# Designing a minibinder against RimI

The target is the ribosomal protein S18 acetylase RimI from Geodermatophilaceae.

Target sequence: MREESEEPDLRWRTADAADLPFIQVAELDYIRAHEPDQEAAWLAVVDRNRQLWAENLERTTVAEVGGTPVGYGMWAVLEGVATVVTLHVAPAHRRSGLGRRLLDTVGDDARRSGHDVLALGVHRENPARHLYESAGFTLTGEDGDYLLFRRDLDG

Starting binder sequence: MKTFEEILFAFVEKKGIEEAKNPEEQFDKLAELVKDPKFKKALEKNGKEPSFFQAIRVYFGSIEVIQ

The predicted pose of the binder on its target:
């Protein structure tokens, strides 16, 4: 290695339209790897999903390492409440603390946009529950098979 | 016996939810739909529970993805 080194820079930025192909590939890859029986249903509504992503790019934070996108988090306003609608970490960066940092960055963005609460729903069988609890989310209820979590953004 | 998806899309069509201006408005209409007694009754008749996050997942295809 040369004496001069470049640390892999973790950088945060707001998404733009150029990120839409990355998001679509990442979401489809997740479906194929973890929910293959849902691929046809997912594809049937993919145009609606693209509209959702495109209209929420301003509320999407992208994580980059060395200039390469490695994750993103998107929030939207649901009945007046800032709510996480998707959160992705590339496989090579999982279990490295990036998911927690991405949630914190999404929360900061929602706070800067005037929200004092960030909410989410997670399926009860999804092991991500531990991440949310460690990131300051508190269980507030249930919605069918979904657990409801909220995090105060004031402090 | 109908699936949650079949029942949801039938009501989405009846209520014109896809005609809403943007996804935020569509979220609000889905929240109203999940509370609608006729929708709840159709779900119950088929052994299903109302769920807002399930409706979002089925309607948009978006999911929370964490590892």
């Amino acid at each position: 290695m040369r004496e001069e080194s470049e640390e892999p820079d973790l950088r945060w930025r707001t998404a733009d339209a150029a990120d839409l192909p990355f998001i679509q590939v990442a979401e489809l890859d997740y479906i194929r790897a973890h929910e293959p029986d849902q691929e046809a249903a997912w594809l049937a509504v993919v145009d609606r999903n693209r509209q959702l992503w495109a209209e929420n790019l301003e509320r999407t934070t992208v994580a980059e390492v060395g200039g390469t996108p490695v994750g993103y988090g998107m929030w939207a306003v649901l009945e007046g409440v800032a709510t996480v609608v998707t959160l992705h970490v590339a496989p090579a960066h999982r279990r490295s603390g990036l998911g927690r940092r991405l949630l914190d960055t999404v929360g900061d963005d929602a706070r800067r946009s005037g929200h004092d609460v960030l909410a989410l729903g997670v399926h009860r069988e999804n092991p991500a529950r531990h991440l949310y609890e460690s990131a300051g989310f508190t269980l507030t209820g249930e919605d069918g098979d979904y657990l409801l979590f909220r995090r105060d953004l004031d402090g | 016996m109908k699936t949650f998806e079949e029942i949801l899309f039938a009501f989405v069509e009846k209520k014109g939810i896809e005609e809403a201006k943007n996804p935020e408005e569509q979220f609000d209409k889905l929240a109203e739909l999940v509370k609608d007694p006729k929708f709840k009754k159709a779900l119950e008749k088929n052994g299903k529970e109302p769920s807002f996050f399930q409706a979002i997942r089925v309607y948009f295809g978006s999911i929370e993805v964490i590892q």

All structures and outcomes here are computed predictions, and no affinity has been measured.

## Helices 2 and 4

Round 1 makes three swaps in the binder: Glu24 to Gln, Arg57 to Met and Tyr59 to Leu. Glu24 grazes target Val77, Arg57 forms a salt bridge with target Glu35, and Tyr59 rests against target Arg48 and hydrogen-bonds to it through the backbone. Engineered into the starting design, our first parent, the swaps sharply loosen predicted binding. The pose shifts, Gln24 bonds to the target's Val77 backbone and Met57 settles against target Tyr146. The salt bridge is gone and Leu59 hardly reaches target Arg48, two plausible costs that this round cannot separate.

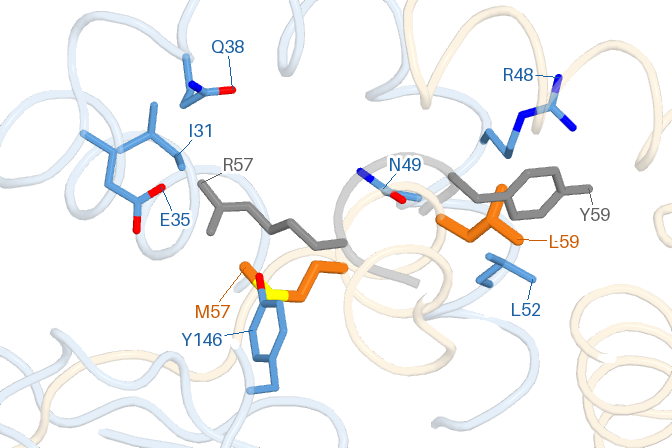
Tyr59 to Leu and Arg57 to Met near target Glu35, Arg48 and Tyr146, with old side chains gray, new ones orange and target residues blue. The close-ups each come from a single predicted structure, whose polar contacts are dashed; a bond that most other predictions lack is treated as absent in the text.

Round 2 swaps Phe27 to Asp, replacing a helix 2 ring that lies against target Leu52 and Leu78. The variant shows a large loss in predicted affinity, and the model cannot place it with confidence. A short, charged side chain probably cannot cover two leucines and would be costly to bury between them.

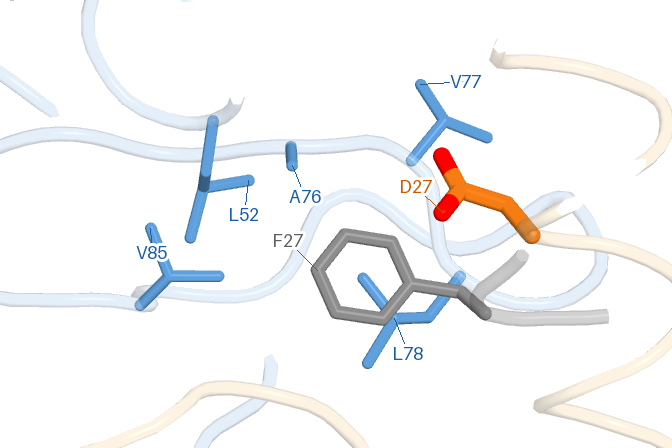
Phe27 to Asp near target Leu52 and Leu78, with the variant laid onto the parent's pose.

Round 3 combines Glu18 to Arg, Glu24 to Ile and Ala31 to Leu. Glu18 pairs with target Arg48, Glu24 brushes target Val77, and Ala31 sits against target Glu79. For this trio, the model expects binding to fall steeply. No reliable pose emerges. Facing an arginine with another arginine could be repulsive, and leucine may not fit where alanine does, but neither swap is tested alone here.

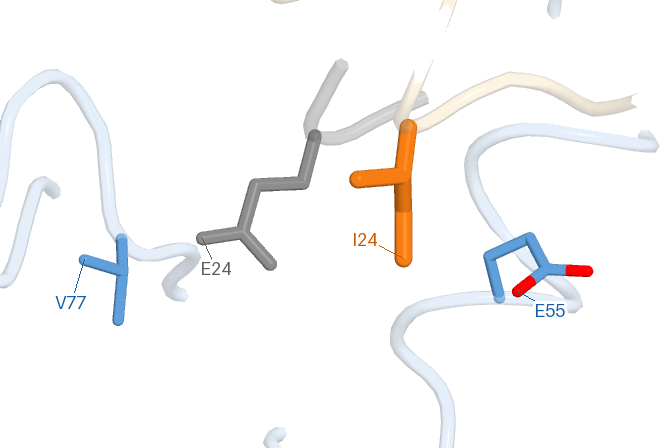
Glu24 to Ile, with target Glu55 and Val77.

## Helix 1 and the second half of the binder

Round 4 swaps Glu5 to Gln in helix 1, where the glutamate has no lasting contact with the target. The thing to know about this swap is that it leaves the predicted interaction about where it was. Gln5 just reaches target Ala41, and a few contacts appear elsewhere, including binder Gln54 on target Tyr146. A charge this peripheral seems to matter little, and the parent stays.

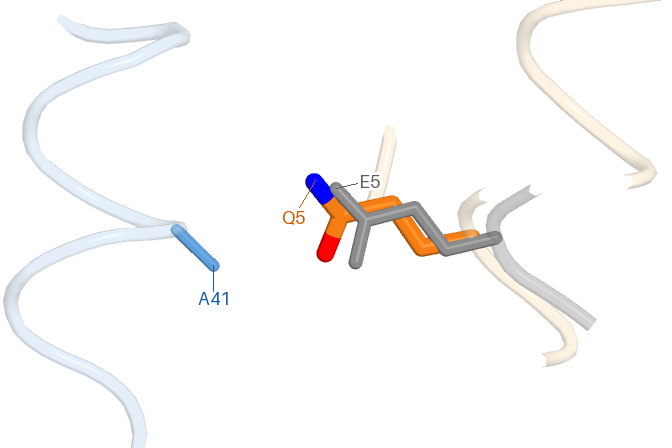
Glu5 to Gln beside target Ala41.

Round 5 swaps Ile66 to Val in the binder's C-terminal tail, where isoleucine nestles against target Leu87 and Leu131. Built into the parent, the swap preserves predicted binding. Val66 leans on target Ala128 instead, suggesting that this nonpolar patch accepts either branched side chain. The parent keeps its isoleucine.

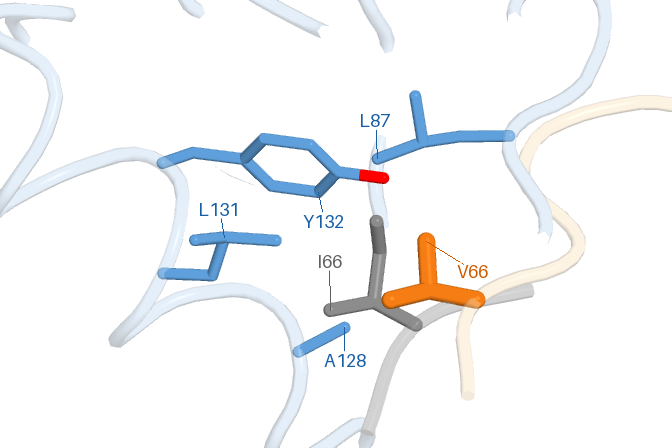
Ile66 to Val among target Leu87, Ala128, Leu131 and Tyr132.

Round 6 swaps Pro50 to Glu in the loop before helix 4, which skims target Asp143 and Gly144. Predicted affinity is on a par with the parent's, and the swap is not kept. Glu50 is just as marginal a contact, probably too loosely engaged for its charge to count. Elsewhere, binder Glu49 meets target Gly144 and binder Ile66 leaves target Leu131.

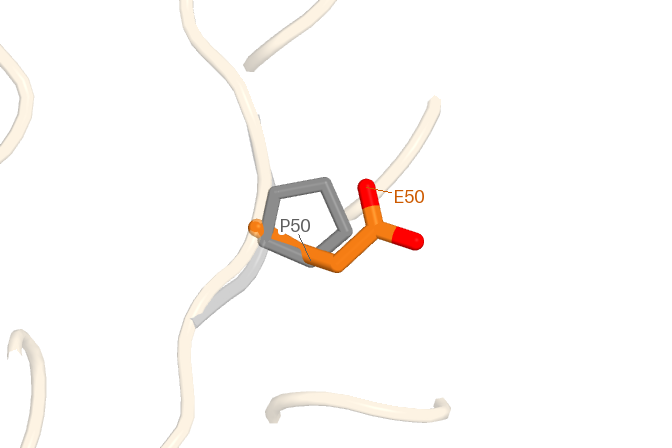
Pro50 to Glu, with no target residue near enough to draw.

Round 7 changes helix 4 with Phe52 to His, Phe53 to Tyr and Arg57 to Asn. Phe52 touches target Leu78, while Phe53 sits among target Thr83, Leu120, Gly121, Tyr146 and Leu148. Both use their backbones to hydrogen-bond to target Asp143, and Arg57 pairs with target Glu35. The model expects binding to fall. Both new rings keep the old contacts, but Asn57 gives up the salt bridge and only grazes target Tyr146. The lost charge pair may be responsible, as may more polar rings in largely nonpolar surroundings.

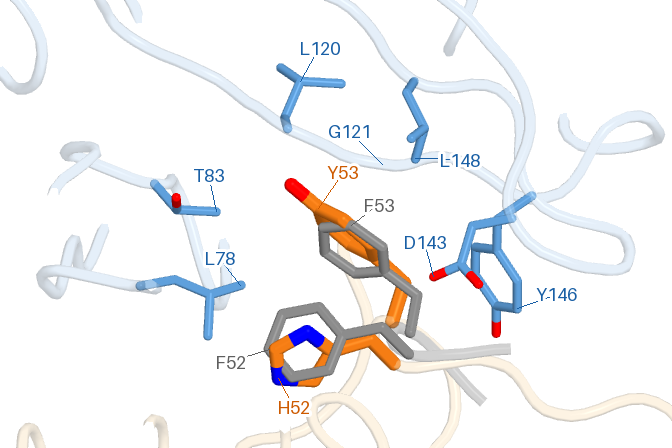
Phe52 to His and Phe53 to Tyr, with target Leu78, Leu120, Asp143, Tyr146 and Leu148.

Round 8 swaps the terminal Gln67 to His. The glutamine lies against target Arg94. This swap strengthens the predicted interaction, and the variant becomes the parent. His67 rests on target Val89 and Leu131, and binder Gln54 picks up target Tyr146. A flat ring may cover that nonpolar surface better than a flexible amide can.

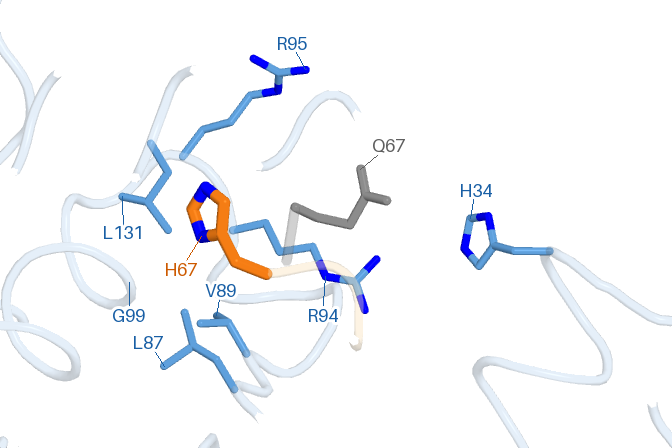
Gln67 to His near target Val89, Arg94 and Leu131.

## The tail and its neighbours

Round 9 brings Glu24 to Val, Gly61 to Ala and Val65 to Ile. Glu24 brushes target Val77, the Gly61 backbone hydrogen-bonds to target Trp42, and Val65 touches target Tyr30 and Leu87. Engineered into the new parent, the set greatly loosens predicted binding. Val24 grazes target Glu55, Ala61 presses on target Trp42 without the hydrogen bond, and Ile65 trades its packing for a backbone bond with target Leu87. The turn out of helix 4 may need glycine's flexibility, though the contacts alone do not explain so large a drop.

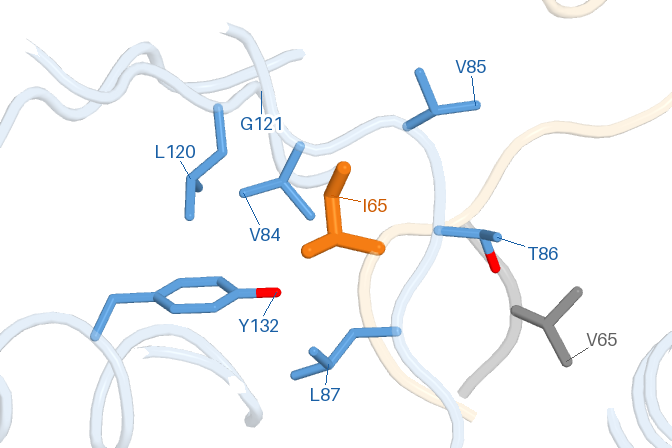
Val65 to Ile near target Val85, Thr86 and Leu87, with the old binder laid onto the new pose.

Round 10 makes Tyr59 to Phe, Phe60 to Leu and Glu64 to Gly. Both aromatics lie against target Arg48, and Phe60 also reaches target Leu52. Glu64 hydrogen-bonds to the backbone of target Val122 and His123. The variant shows a loss in predicted affinity. Phe59 keeps its contacts, Leu60 no longer reaches target Leu52, and Gly64 makes backbone bonds with target Val85 and Asn126. Thinner packing at position 60 or a floppier tail could account for the result.

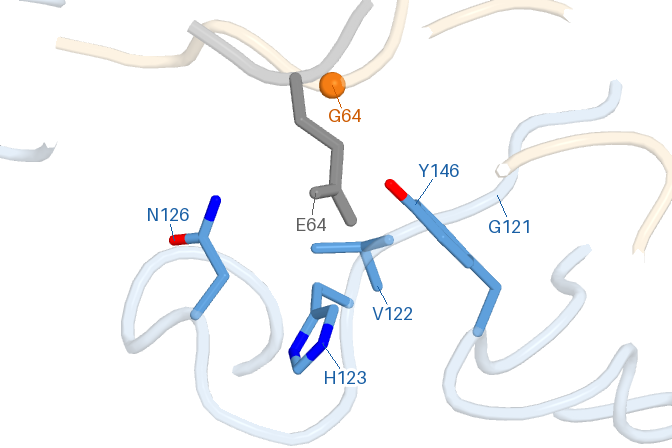
Glu64 to Gly beside target Val122, His123 and Asn126.

## The loop before helix 2 and other interface edges

Round 11 swaps Glu19 to Pro, at a loop position with no consistent target contact. For this swap, the model expects binding to fall. Pro19 skims target Arg48 and Gln51, while its neighbour Glu18 loses both its salt bridge and its packing with target Arg48. Proline restricts the backbone, and here it probably turns Glu18 away from its partner.

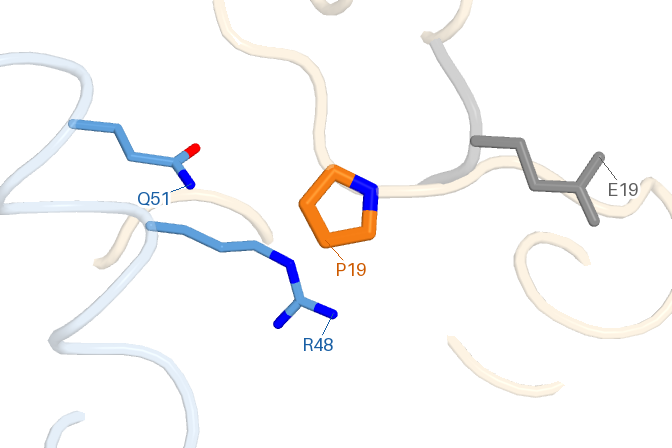
Glu19 to Pro near target Arg48 and Gln51, with the old binder laid onto the new pose.

Round 12 swaps Lys14 to Glu, reversing a helix 1 charge that makes no regular contact with the target. The swap leaves the predicted interaction essentially alone. Glu14 stays clear of the target too, which likely explains the indifference, and the parent is unchanged.

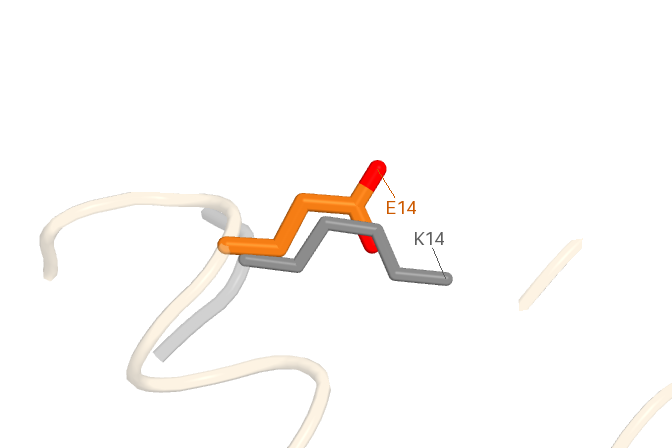
Lys14 to Glu, with no target residue within drawing range.

Round 13 joins Phe27 to Ile, Gln54 to Ile and Gly61 to Tyr. Phe27 spans target Leu52 and Leu78, Gln54 touches target Tyr146, and Gly61 bonds to target Trp42. Built into the parent, the swaps loosen predicted binding severely. Ile54 keeps its contact, and Tyr61 keeps the bond while adding packing on target Ala41, Trp42 and Val45. However, Ile27 reaches only target Leu78, and binder Glu24 comes close to the like-charged target Glu55. These changes, or the loss of glycine's flexibility, may outweigh the added packing.

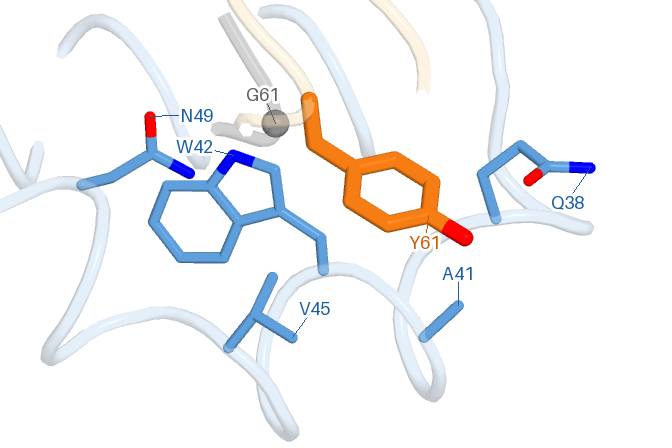
Gly61 to Tyr beside target Ala41, Trp42 and Val45.

## Helix 2 and the tail

Round 14 makes Pro23 to Ala, Glu24 to Gln and Glu64 to Ala. Pro23 lies against target Gln51, Leu52 and Glu55, Glu24 grazes target Val77, and Glu64 bonds to the backbone of target Val122 and His123. The variant shows a gain in predicted affinity and becomes the parent, carrying His67 with it. Ala23 keeps target Leu52 and makes a backbone hydrogen bond to target Glu55, while Gln24 bonds to the target's Val77 backbone. Ala64 gives up its bonds and merely skims target Val85 to Leu87.

Alanine has the backbone NH that proline lacks, and glutamine removes a negative charge near target Glu55, so either could help. No swap can take the credit alone, and Gln24 made the same bond in round 1 without rescuing that variant.

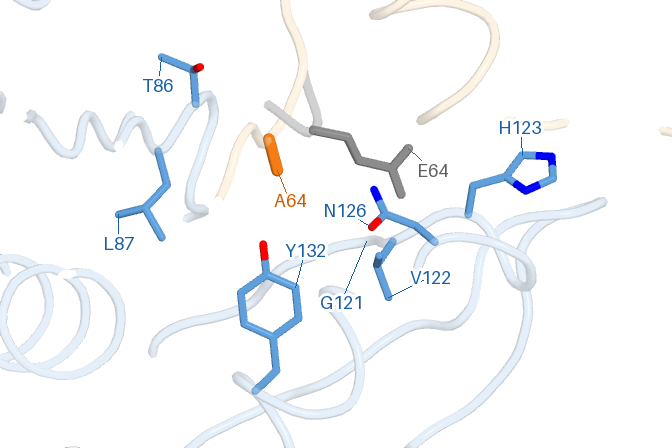
Glu64 to Ala, with target Thr86, Leu87, Val122 and His123.

Round 15 swaps Ile63 to Trp, where the isoleucine hardly touches target Val85. The model expects binding to fall. Trp63 makes only glancing contact with target Val85 and Gly121. Binder His67 gains a backbone bond to target Arg94, but binder Phe53 loses target Leu120. The bulky ring seems to disturb nearby packing without finding a pocket of its own.

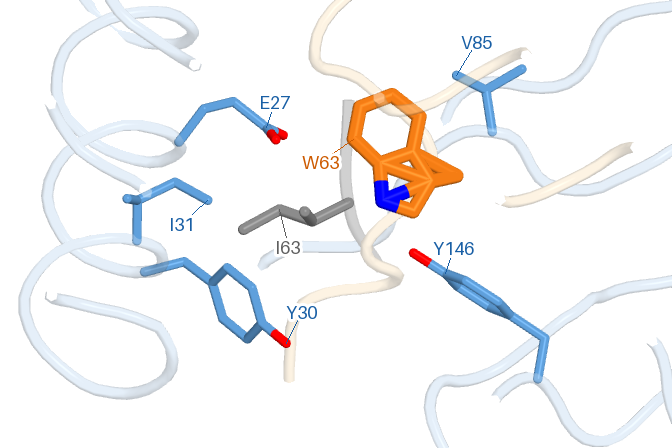
Ile63 to Trp near target Tyr30, Ile31, Val85 and Tyr146.

Round 16 tries Glu19 to Pro on the current parent, where Glu19 still has no steady partner on the target. Here the swap greatly weakens the predicted interaction. Pro19 finds no partner either, and binder Glu18 again lets go of target Arg48. The repeat supports the idea that position 19 matters through the shape of its loop.

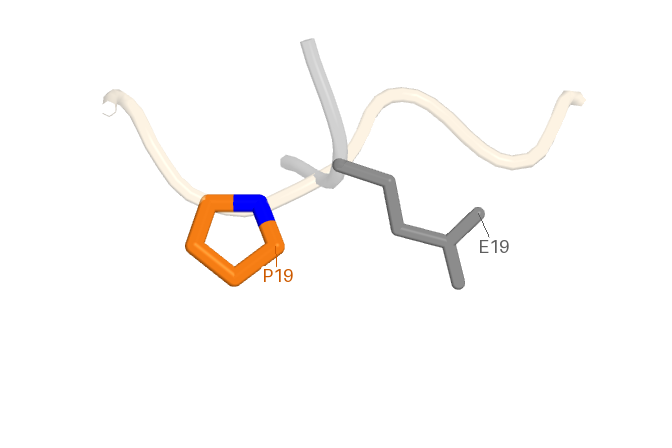
Glu19 to Pro, with the old binder laid onto the new pose and no target residue close enough to show.

Round 17 swaps Ala31 to Leu by itself, at the point where helix 2 meets target Glu79. Engineered into the parent, it drastically loosens predicted binding, leaving no trustworthy pose. The helix probably sits too close to the target for a larger side chain. This swap could have been enough to cause the drop in round 3.

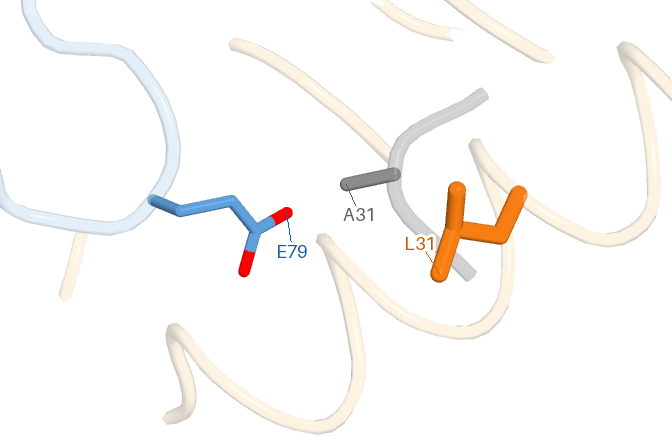
Ala31 to Leu beside target Glu79.

Round 18 combines Glu19 to Pro, Phe52 to Leu and Val65 to Arg. Glu19 has no stable target contact, Phe52 touches target Leu78 and bonds through its backbone to target Asp143, and Val65 brushes target Leu87. The variant shows a loss in predicted affinity. Leu52 keeps the old contacts and adds target Glu79. Arg65 forms a salt bridge with target Glu27, lies against target Tyr30 and makes a backbone bond with target Leu87. Binder Glu18 once more loses target Arg48, so Pro19 is the likeliest cause and may mask a benefit from the other swaps.

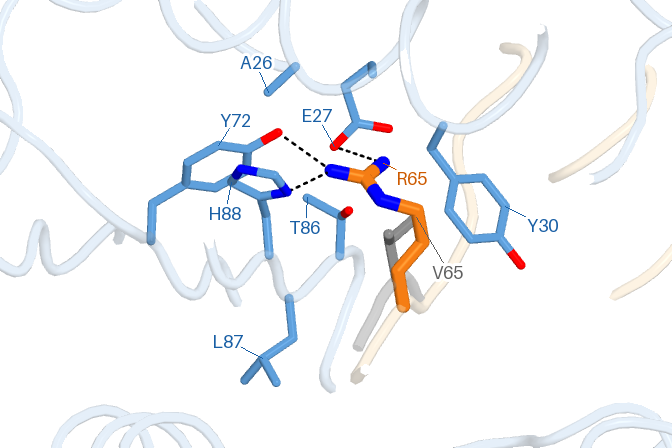
Val65 to Arg near target Glu27, Tyr30 and Leu87.

## What RimI wants from a binder

The best design is the round 14 variant, which carries Pro23 to Ala, Glu24 to Gln, Glu64 to Ala and Gln67 to His. Its interface is modelled with confidence, and it is predicted to bind better than the start.

Final binder sequence: MKTFEEILFAFVEKKGIEEAKNAQEQFDKLAELVKDPKFKKALEKNGKEPSFFQAIRVYFGSIAVIH

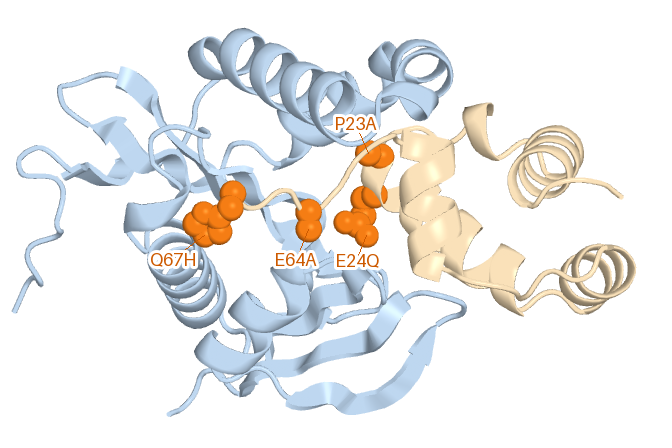
The final complex, with the target pale blue, the binder pale orange and side chains that differ from the start as orange spheres.

The predictions favor an aromatic core. Binder Phe27 covers target Leu52 and Leu78, Phe53 sits among target Leu120, Tyr146 and Leu148, and Tyr59 and Phe60 lie against target Arg48. Around this core, binder residues 51 to 53 hydrogen-bond to target Asp143. Three salt bridges link binder Glu18 to target Arg48, binder Lys35 to target Glu79, and binder Arg57 to target Glu35, although the Lys35 pair is untested.

In the binder's helix 2, the predictions favor a small residue at 31, and Ala23 with Gln24, whose support comes jointly with Ala64. In the tail they favor a branched nonpolar residue at 66 and histidine at 67, even though His67 is not among the final model's main contacts. Binder positions 5, 14 and 50 each tolerate a change of charge.

The single swaps that the predictions argue against are aspartate at binder position 27, leucine at 31, tryptophan at 63 and proline at 19. Replacing binder Arg57 or Gly61 also looks risky, though that evidence comes only from combined swaps.